# Mutating a minibinder against a Pseudomonas CheW-like domain

A loop proline marks one side of the binding site on our target, a CheW-like domain-containing protein from Pseudomonas. Beside it runs a largely hydrophobic surface, against which a 71-residue minibinder lays its second and third helices. All the structures and outcomes here are computed predictions, and none comes from experiment.

Target sequence: MSPSLTAFELLLQIDRRCRSLAADLPSQPTHRHAWSGIGFRLGERWYVAPMEEVSEVLHEPRHTHLPGVKPWVRGVANLRGRLLPLMDLCGFFGHELSTVRKQRRVLVVDHGEVFAGLLVDEVLGLQHFTQDNLEPMQAGDRDYPEAAFVKGRFRGERQWQVFSPFALTQSEGFMDVAI

Starting binder: MIPELVEAVRKILEILEKSDDEEARRQGRELREIFDEAEADGEDEDSIRFFIKILFKILINLYFKRNSHHH

Predicted complex (target, then binder):
């Protein structure tokens, strides 16, 4: 290589390498232990949904009631041309939704053939954990109906149960909407 | 194809709007209004498909429940 080309050619090689590394490494070396999700509350228990399982978080929208449905089927909303069925996740699991309407949020699941909103008592925002700290559920930790969709838990200031919206929305009970 | 899905929804809504139950008729009319709004807003095929699944389950159960109570 000619010495007169080193500076320019080196900058080009660095630039290509940075772009290649950025494209090929979505923070994998620093990310491999990271786990992130959306924190939410159902009653007196705190959950975290994997980030990839929630497409967006909404304030509770206005909705139109559906005839002949179970009480936990709240209705349907028009989300800019998309008809979003709205499901009360508290009621689905057999307890009452919080009366504090300002805290209620909707977790939108947009996956496969499912497009639905899950109404929860409260959203506590983005939660960050170390994936190595994910603990499996114990037998004594499964004495509530939500546990059927819990994949594990993280310990901390409070216990966060990892809840799978995908597992819920693919379950037969979720589609059992009619009275 | 969206036109076929829209027709399916409209047929289901017509059935609800002719129900013997006054509350079901009223809710059917309200559902037609929100469906017409969504159509005007540029409806999405996947959301319509899922909505149809919900509506079919409602219709089937209303029919079976009515037949069970008449026996």

Each candidate is made from the parent, meaning the best design so far, and compared with it. Mutations are always in the binder.

1. K65R changes a lysine late in helix 3 that only grazes target I179. Following the mutation, the binder is predicted to bind about as strongly as before. The arginine rests more fully against I179, but this peripheral contact apparently adds little, and the starting design remains the parent.

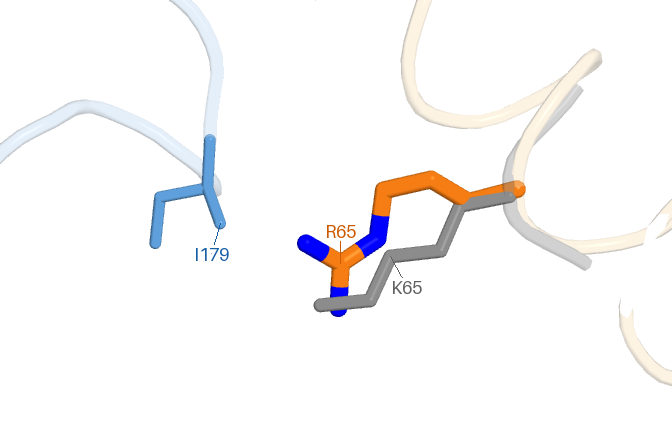
K65R beside target I179, with the old side chain in gray, the new one in orange and the target in blue. In every panel, a dashed line is a polar contact in that particular model; the text goes by what most predictions agree on, which may be fewer bonds.

2. L31I+K53A+I54Q alters L31 in helix 2, which lies against target T64 and L66, and two helix 3 residues: K53, salt-bridged to target E113, and I54, on target V177. Were the binder to take these on, the predicted result would be a large loss of binding. No reliable complex emerges. Losing the charge pair or putting an amide on a hydrophobic surface could be responsible, and the parent stays.

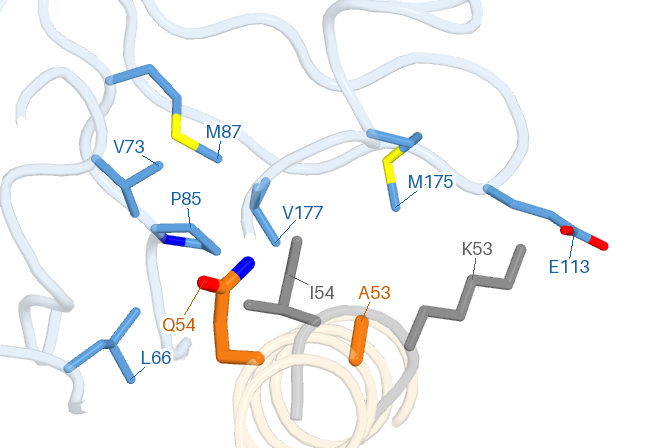
I54Q and K53A, with target E113, M175 and V177 among the residues drawn.

3. E30S+I34N+S47Y replaces E30, which brushes target T64; I34, which covers target T64, V76, A77 and N78; and S47, which sits against target R82 and F115 and hydrogen-bonds to the L83 backbone. The set seems to diminish predicted affinity sharply and is dropped. The binder's placement becomes uncertain, plausibly because asparagine is too polar for its patch or tyrosine too bulky for the serine's space.

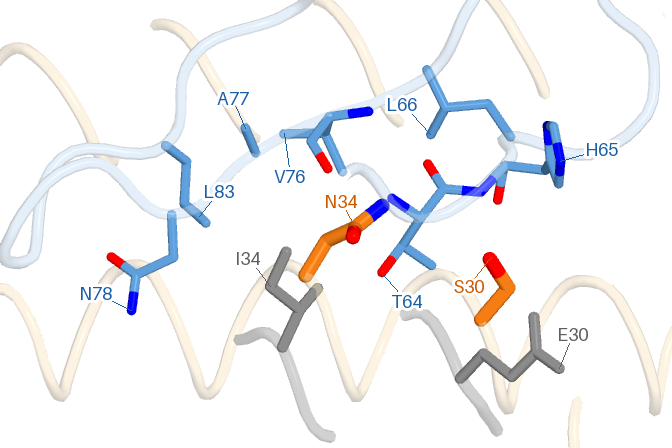
I34N and E30S near target T64, V76, A77 and N78.

4. The binder is altered by L16M, at a helix 1 leucine touching target P67. Its modelled grip is thereby greatly loosened, with no trustworthy docking, so leucine stays. Flexible methionine may support the proline less well, though that contact hardly explains so large an effect from so mild a change.

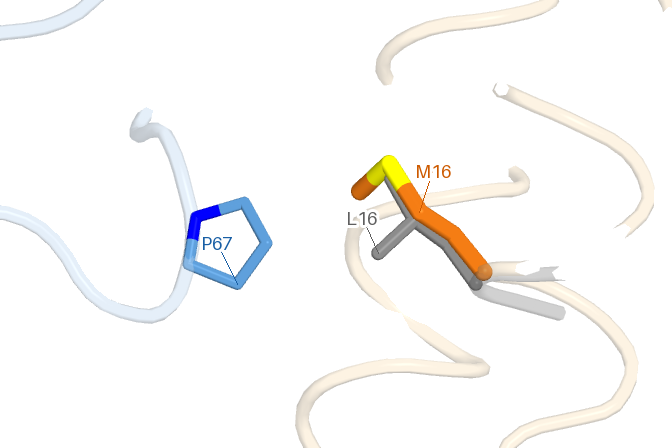
L16M beside target P67.

5. S47M changes only the helix 3 serine that meets target R82, F115 and the L83 backbone. Following it, the binder is expected to bind far more weakly, and the mutation is discarded. There is no dependable structure to inspect, but the serine's hydrogen bond implies a close approach, probably too close for a long side chain.

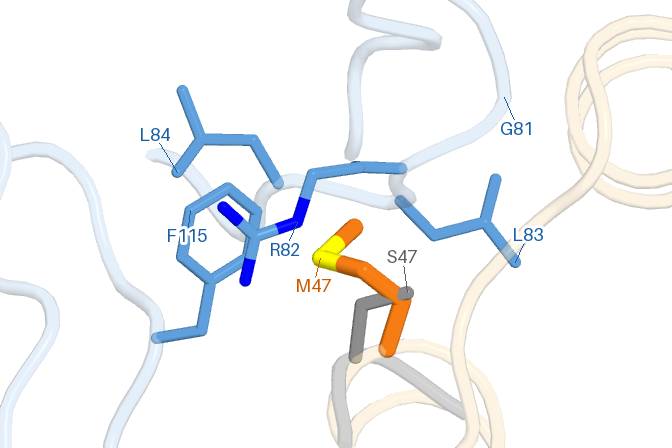
S47M with target G81, R82, L83, L84 and F115.

6. D41E+F50D+K53L involves D41, hydrogen-bonded to target N78; F50, nestled among target P85, V114, F115 and M175; and K53, paired with target E113. Adopting these would bring a severe loss of predicted binding, so the parent stands. The complex is left unresolved. I suspect the cost of burying a carboxylate in place of an aromatic ring, although the salt bridge is also removed.

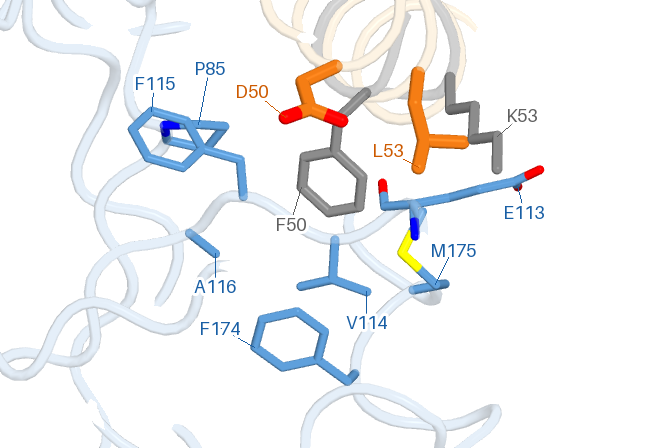
F50D and K53L near target P85, E113, V114, F115 and M175.

7. E37D+S47A+F50Y shortens a glutamate that skims target N78, removes the serine hydroxyl beside target L83, and adds a hydroxyl to the ring lying on target P85 and V114. The combination appears to cut computed affinity heavily and is not kept. With no credible binding mode, I can only infer that hydroxyl placement at binder position 47 or 50 may matter.

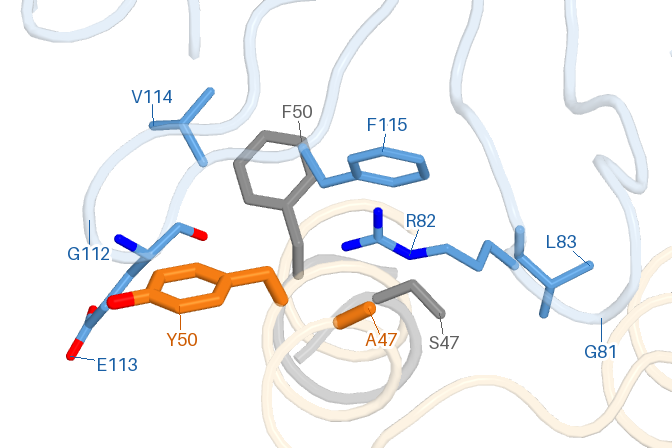
F50Y and S47A near target R82, L83, V114 and F115.

8. The binder is altered by Q27Y, at a helix 2 glutamine resting on target P67. Its predicted hold is thereby much weakened, and the parent is retained. The binder has no well-defined position on the target. Aromatic rings often stack well on proline, so the local chemistry offers no clear explanation.

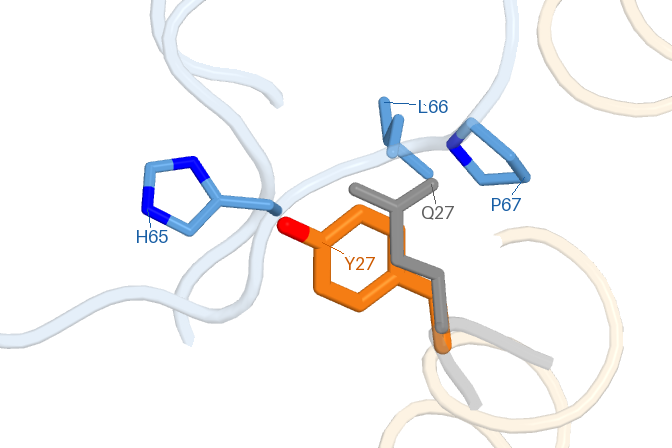
Q27Y with target H65, L66 and P67.

9. F35G+I54T+L55I changes F35, on target L83; I54, on target V177; and L55, in faint contact with target L66. Following these mutations, modelled binding is far weaker, and they are set aside. No convincing complex forms. Glycine removes a large hydrophobic group and may destabilize helix 2, while threonine offers less nonpolar surface than isoleucine.

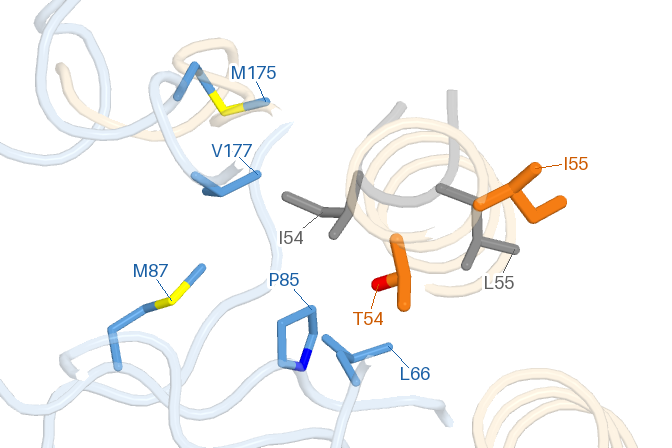
I54T and L55I with target L66, P85, M87, M175 and V177.

10. E30V+D41Q+G42A replaces D41, the hydrogen-bond partner of target N78, along with E30 and the loop residue G42, which just reach target T64 and G81 respectively. Were the binder to take these on, predicted binding would be about unchanged, so the parent stays. V30 now meets target P67, Q41 keeps the hydrogen bond, A42 makes no lasting contact, and binder F50 gains target F174. However, binder L31 loses target L66, and binder I34 loses target V76 and A77, so gains and losses may cancel.

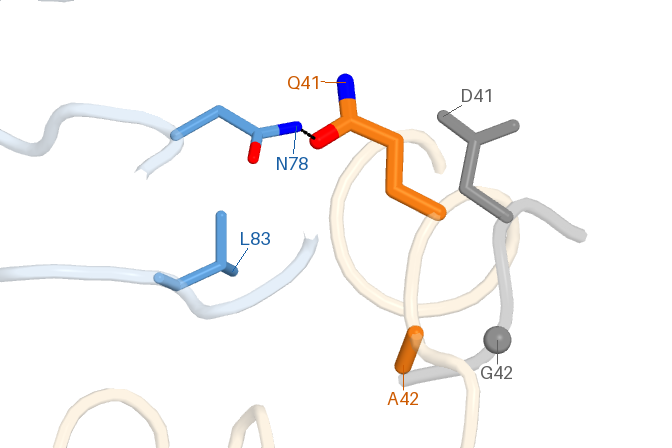
D41Q and G42A with target N78 and L83.

11. A38F+F51L+K53R changes A38, tucked against target G81 and L83; F51, on target V76 and L83; and the lysine paired with target E113. The set seems to lower predicted affinity greatly and is rejected. The docking is unreliable, perhaps because phenylalanine crowds the close approach at position 38 or leucine underfills the space at 51.

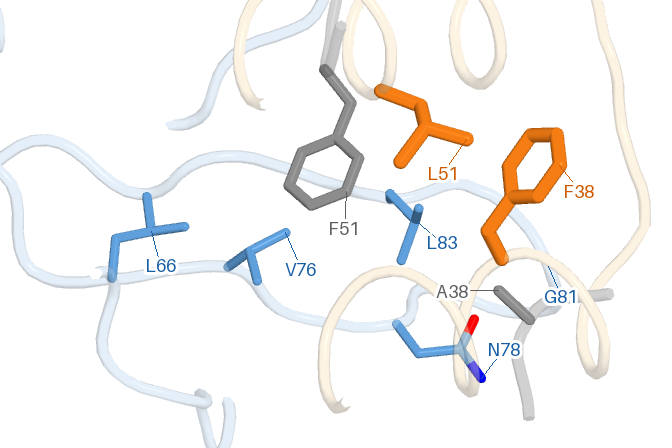
F51L and A38F with target L66, V76, N78, G81 and L83.

12. The binder is altered by L31R, at the leucine lying on target T64 and L66. Its computed grip is thereby drastically loosened, and leucine is kept. No clear bound arrangement remains. This partly hydrophobic spot probably suits leucine's shape and offers little to compensate for burying a charge.

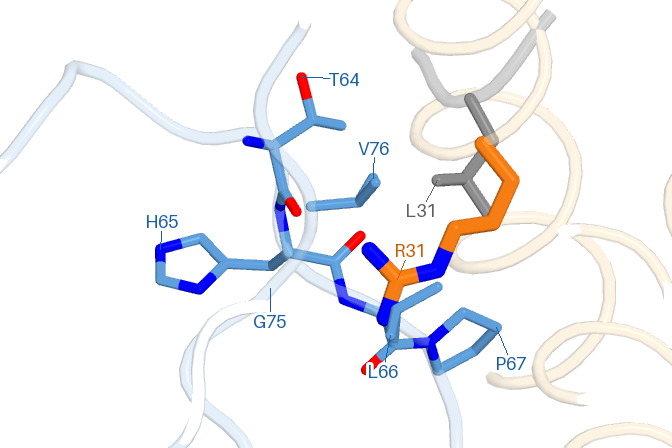
L31R near target T64, L66, P67 and V76.

13. L16H+Q27V+F51H replaces the leucine and glutamine touching target P67 and the phenylalanine on target V76 and L83. Following this, the binder is predicted to bind much more weakly, and the parent carries on. The binder cannot be placed with confidence. The more polar histidines may be poor substitutes at these hydrophobic contacts, but the effects cannot be separated.

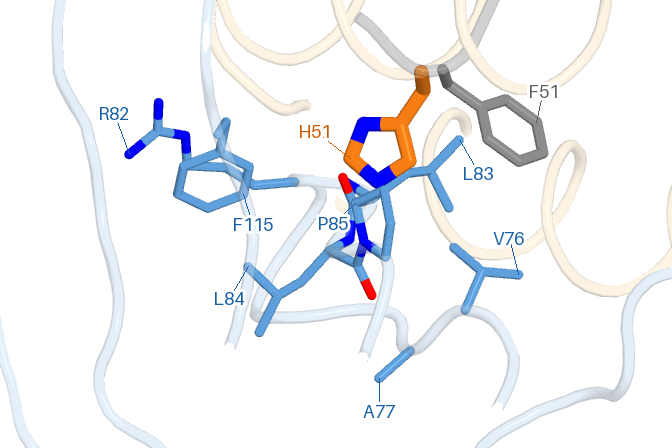
F51H near target V76, L83 and P85.

14. A24V+Q27Y+N61G changes A24, which grazes target P67; Q27, which rests on it; and N61 in helix 3, which touches target A178 and hydrogen-bonds to the I179 backbone. The combination seems to enhance predicted affinity and becomes the parent. V24 now presses on target P67, Y27 lies against target H65 and P67, and G61 gives up the hydrogen bond and scarcely reaches A178. Since Q27Y alone fared far worse, its companions evidently matter: valine may complete the packing around the proline, or glycine may let helix 3 settle differently.

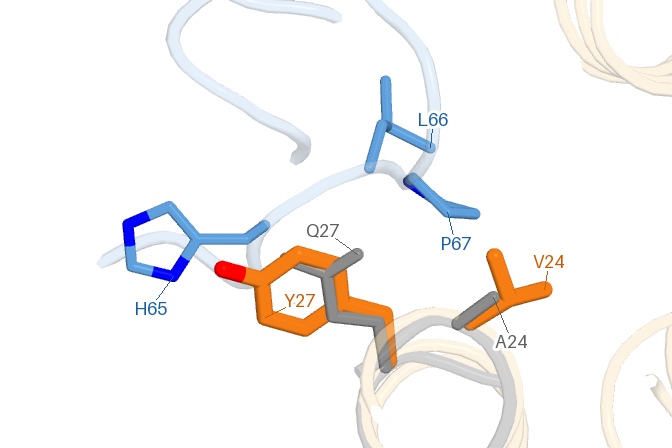
Q27Y and A24V with target H65, L66 and P67.

15. The binder is altered by E30D, shortening a helix 2 glutamate in glancing contact with target T64. Its modelled grip is thereby tightened, and this candidate becomes the parent. Aspartate still only brushes T64, but binder Y27 now also reaches target L66. The benefit may be indirect, with the shorter side chain letting the tyrosine one turn away seat more fully.

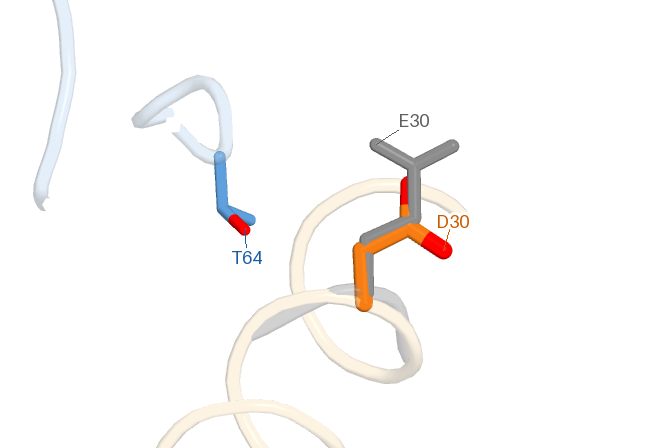
E30D beside target T64.

16. I58Y replaces the helix 3 isoleucine set among target L66, P67 and V69. Were the binder to take it on, the expected result would be a major loss of binding, so isoleucine stays. The complex is too uncertain to read, but a long ring with a polar tip probably overfills this aliphatic niche.

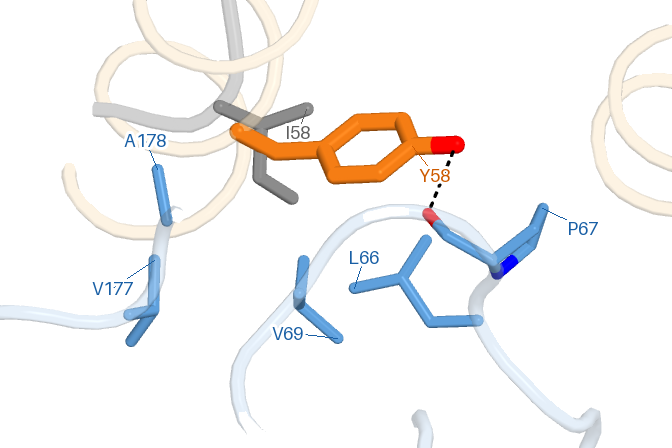
I58Y with target L66, P67, V69, V177 and A178.

17. D30M+A38L+F51W enlarges D30, at the edge of target T64; A38, against target G81 and L83; and F51, on target V76 and L83. The set seems to diminish computed affinity steeply and is not carried forward. No secure placement is found. Crowding around L83 is a reasonable guess, consistent with the earlier candidate containing A38F, though both also changed F51.

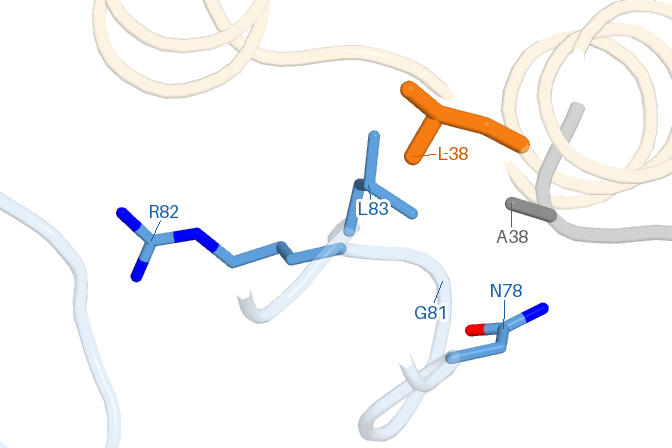
A38L with target N78, G81, R82 and L83.

18. The binder is altered by F35Y+D41Q+I48L, where F35 lies on target L83, D41 hydrogen-bonds to target N78, and I48 in helix 3 has no persistent target contact. Its predicted hold is thereby strengthened, making this the parent. Y35 stays on L83, and L48 remains off the interface. Q41 keeps the N78 bond and also reaches target G81, touching it and hydrogen-bonding to its backbone. That is an attractive explanation, but D41Q made no such bond in candidate 10, which brought no gain, so any benefit probably depends on the surrounding mutations.

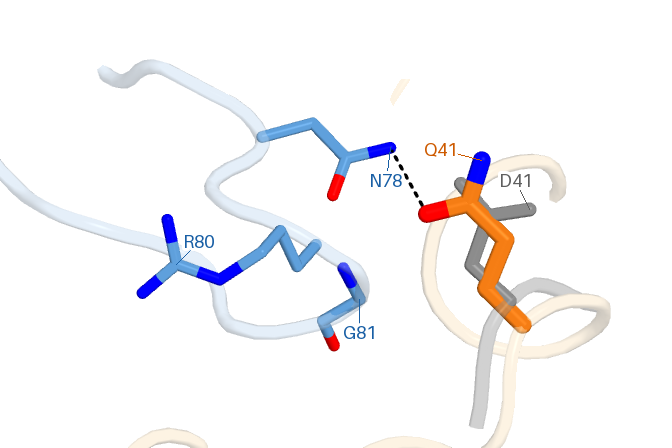
D41Q with target N78, R80 and G81.

The best design is candidate 18, which carries A24V+Q27Y+E30D+F35Y+D41Q+I48L+N61G. It is predicted to bind far better than the starting design, with a confidently modelled interface.

Final binder: MIPELVEAVRKILEILEKSDDEEVRRYGRDLREIYDEAEAQGEDEDSLRFFIKILFKILIGLYFKRNSHHH

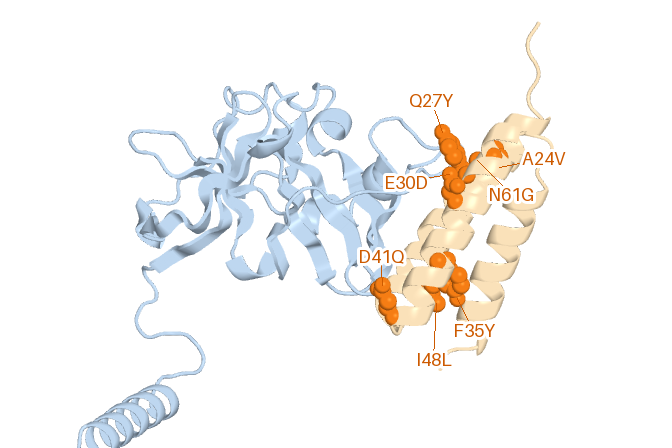
The whole final complex, with the target in pale blue, the binder in pale orange and side chains that differ from the start as orange spheres.

The predictions favor a binder that surrounds the target's H65 to V69 loop, especially P67, using L16, V24, Y27, L31 and I58. The tyrosine is favored only in company with V24 and G61, and aspartate then does better than glutamate at 30. Over target V76 and L83, the preferred binder surface combines aliphatic I34, small A38 and aromatic Y35 and F51. Binder F50 covers the hydrophobic patch around target P85, V114 and F115, while I54 and K57 lie on target M175 and V177.

Around this packing, the favored design pairs binder Q41 with target N78 and G81, binder D44 with target R82, and binder K53 with target E113, and keeps a small serine at 47. Single mutations argue against methionine at 16 or 47, arginine at 31 and tyrosine at 58. Less directly, because those mutations came in groups, the predictions also discourage bulk at 38, glycine at 35, polar residues at 34 or 54, and replacing the phenylalanines at 50 and 51.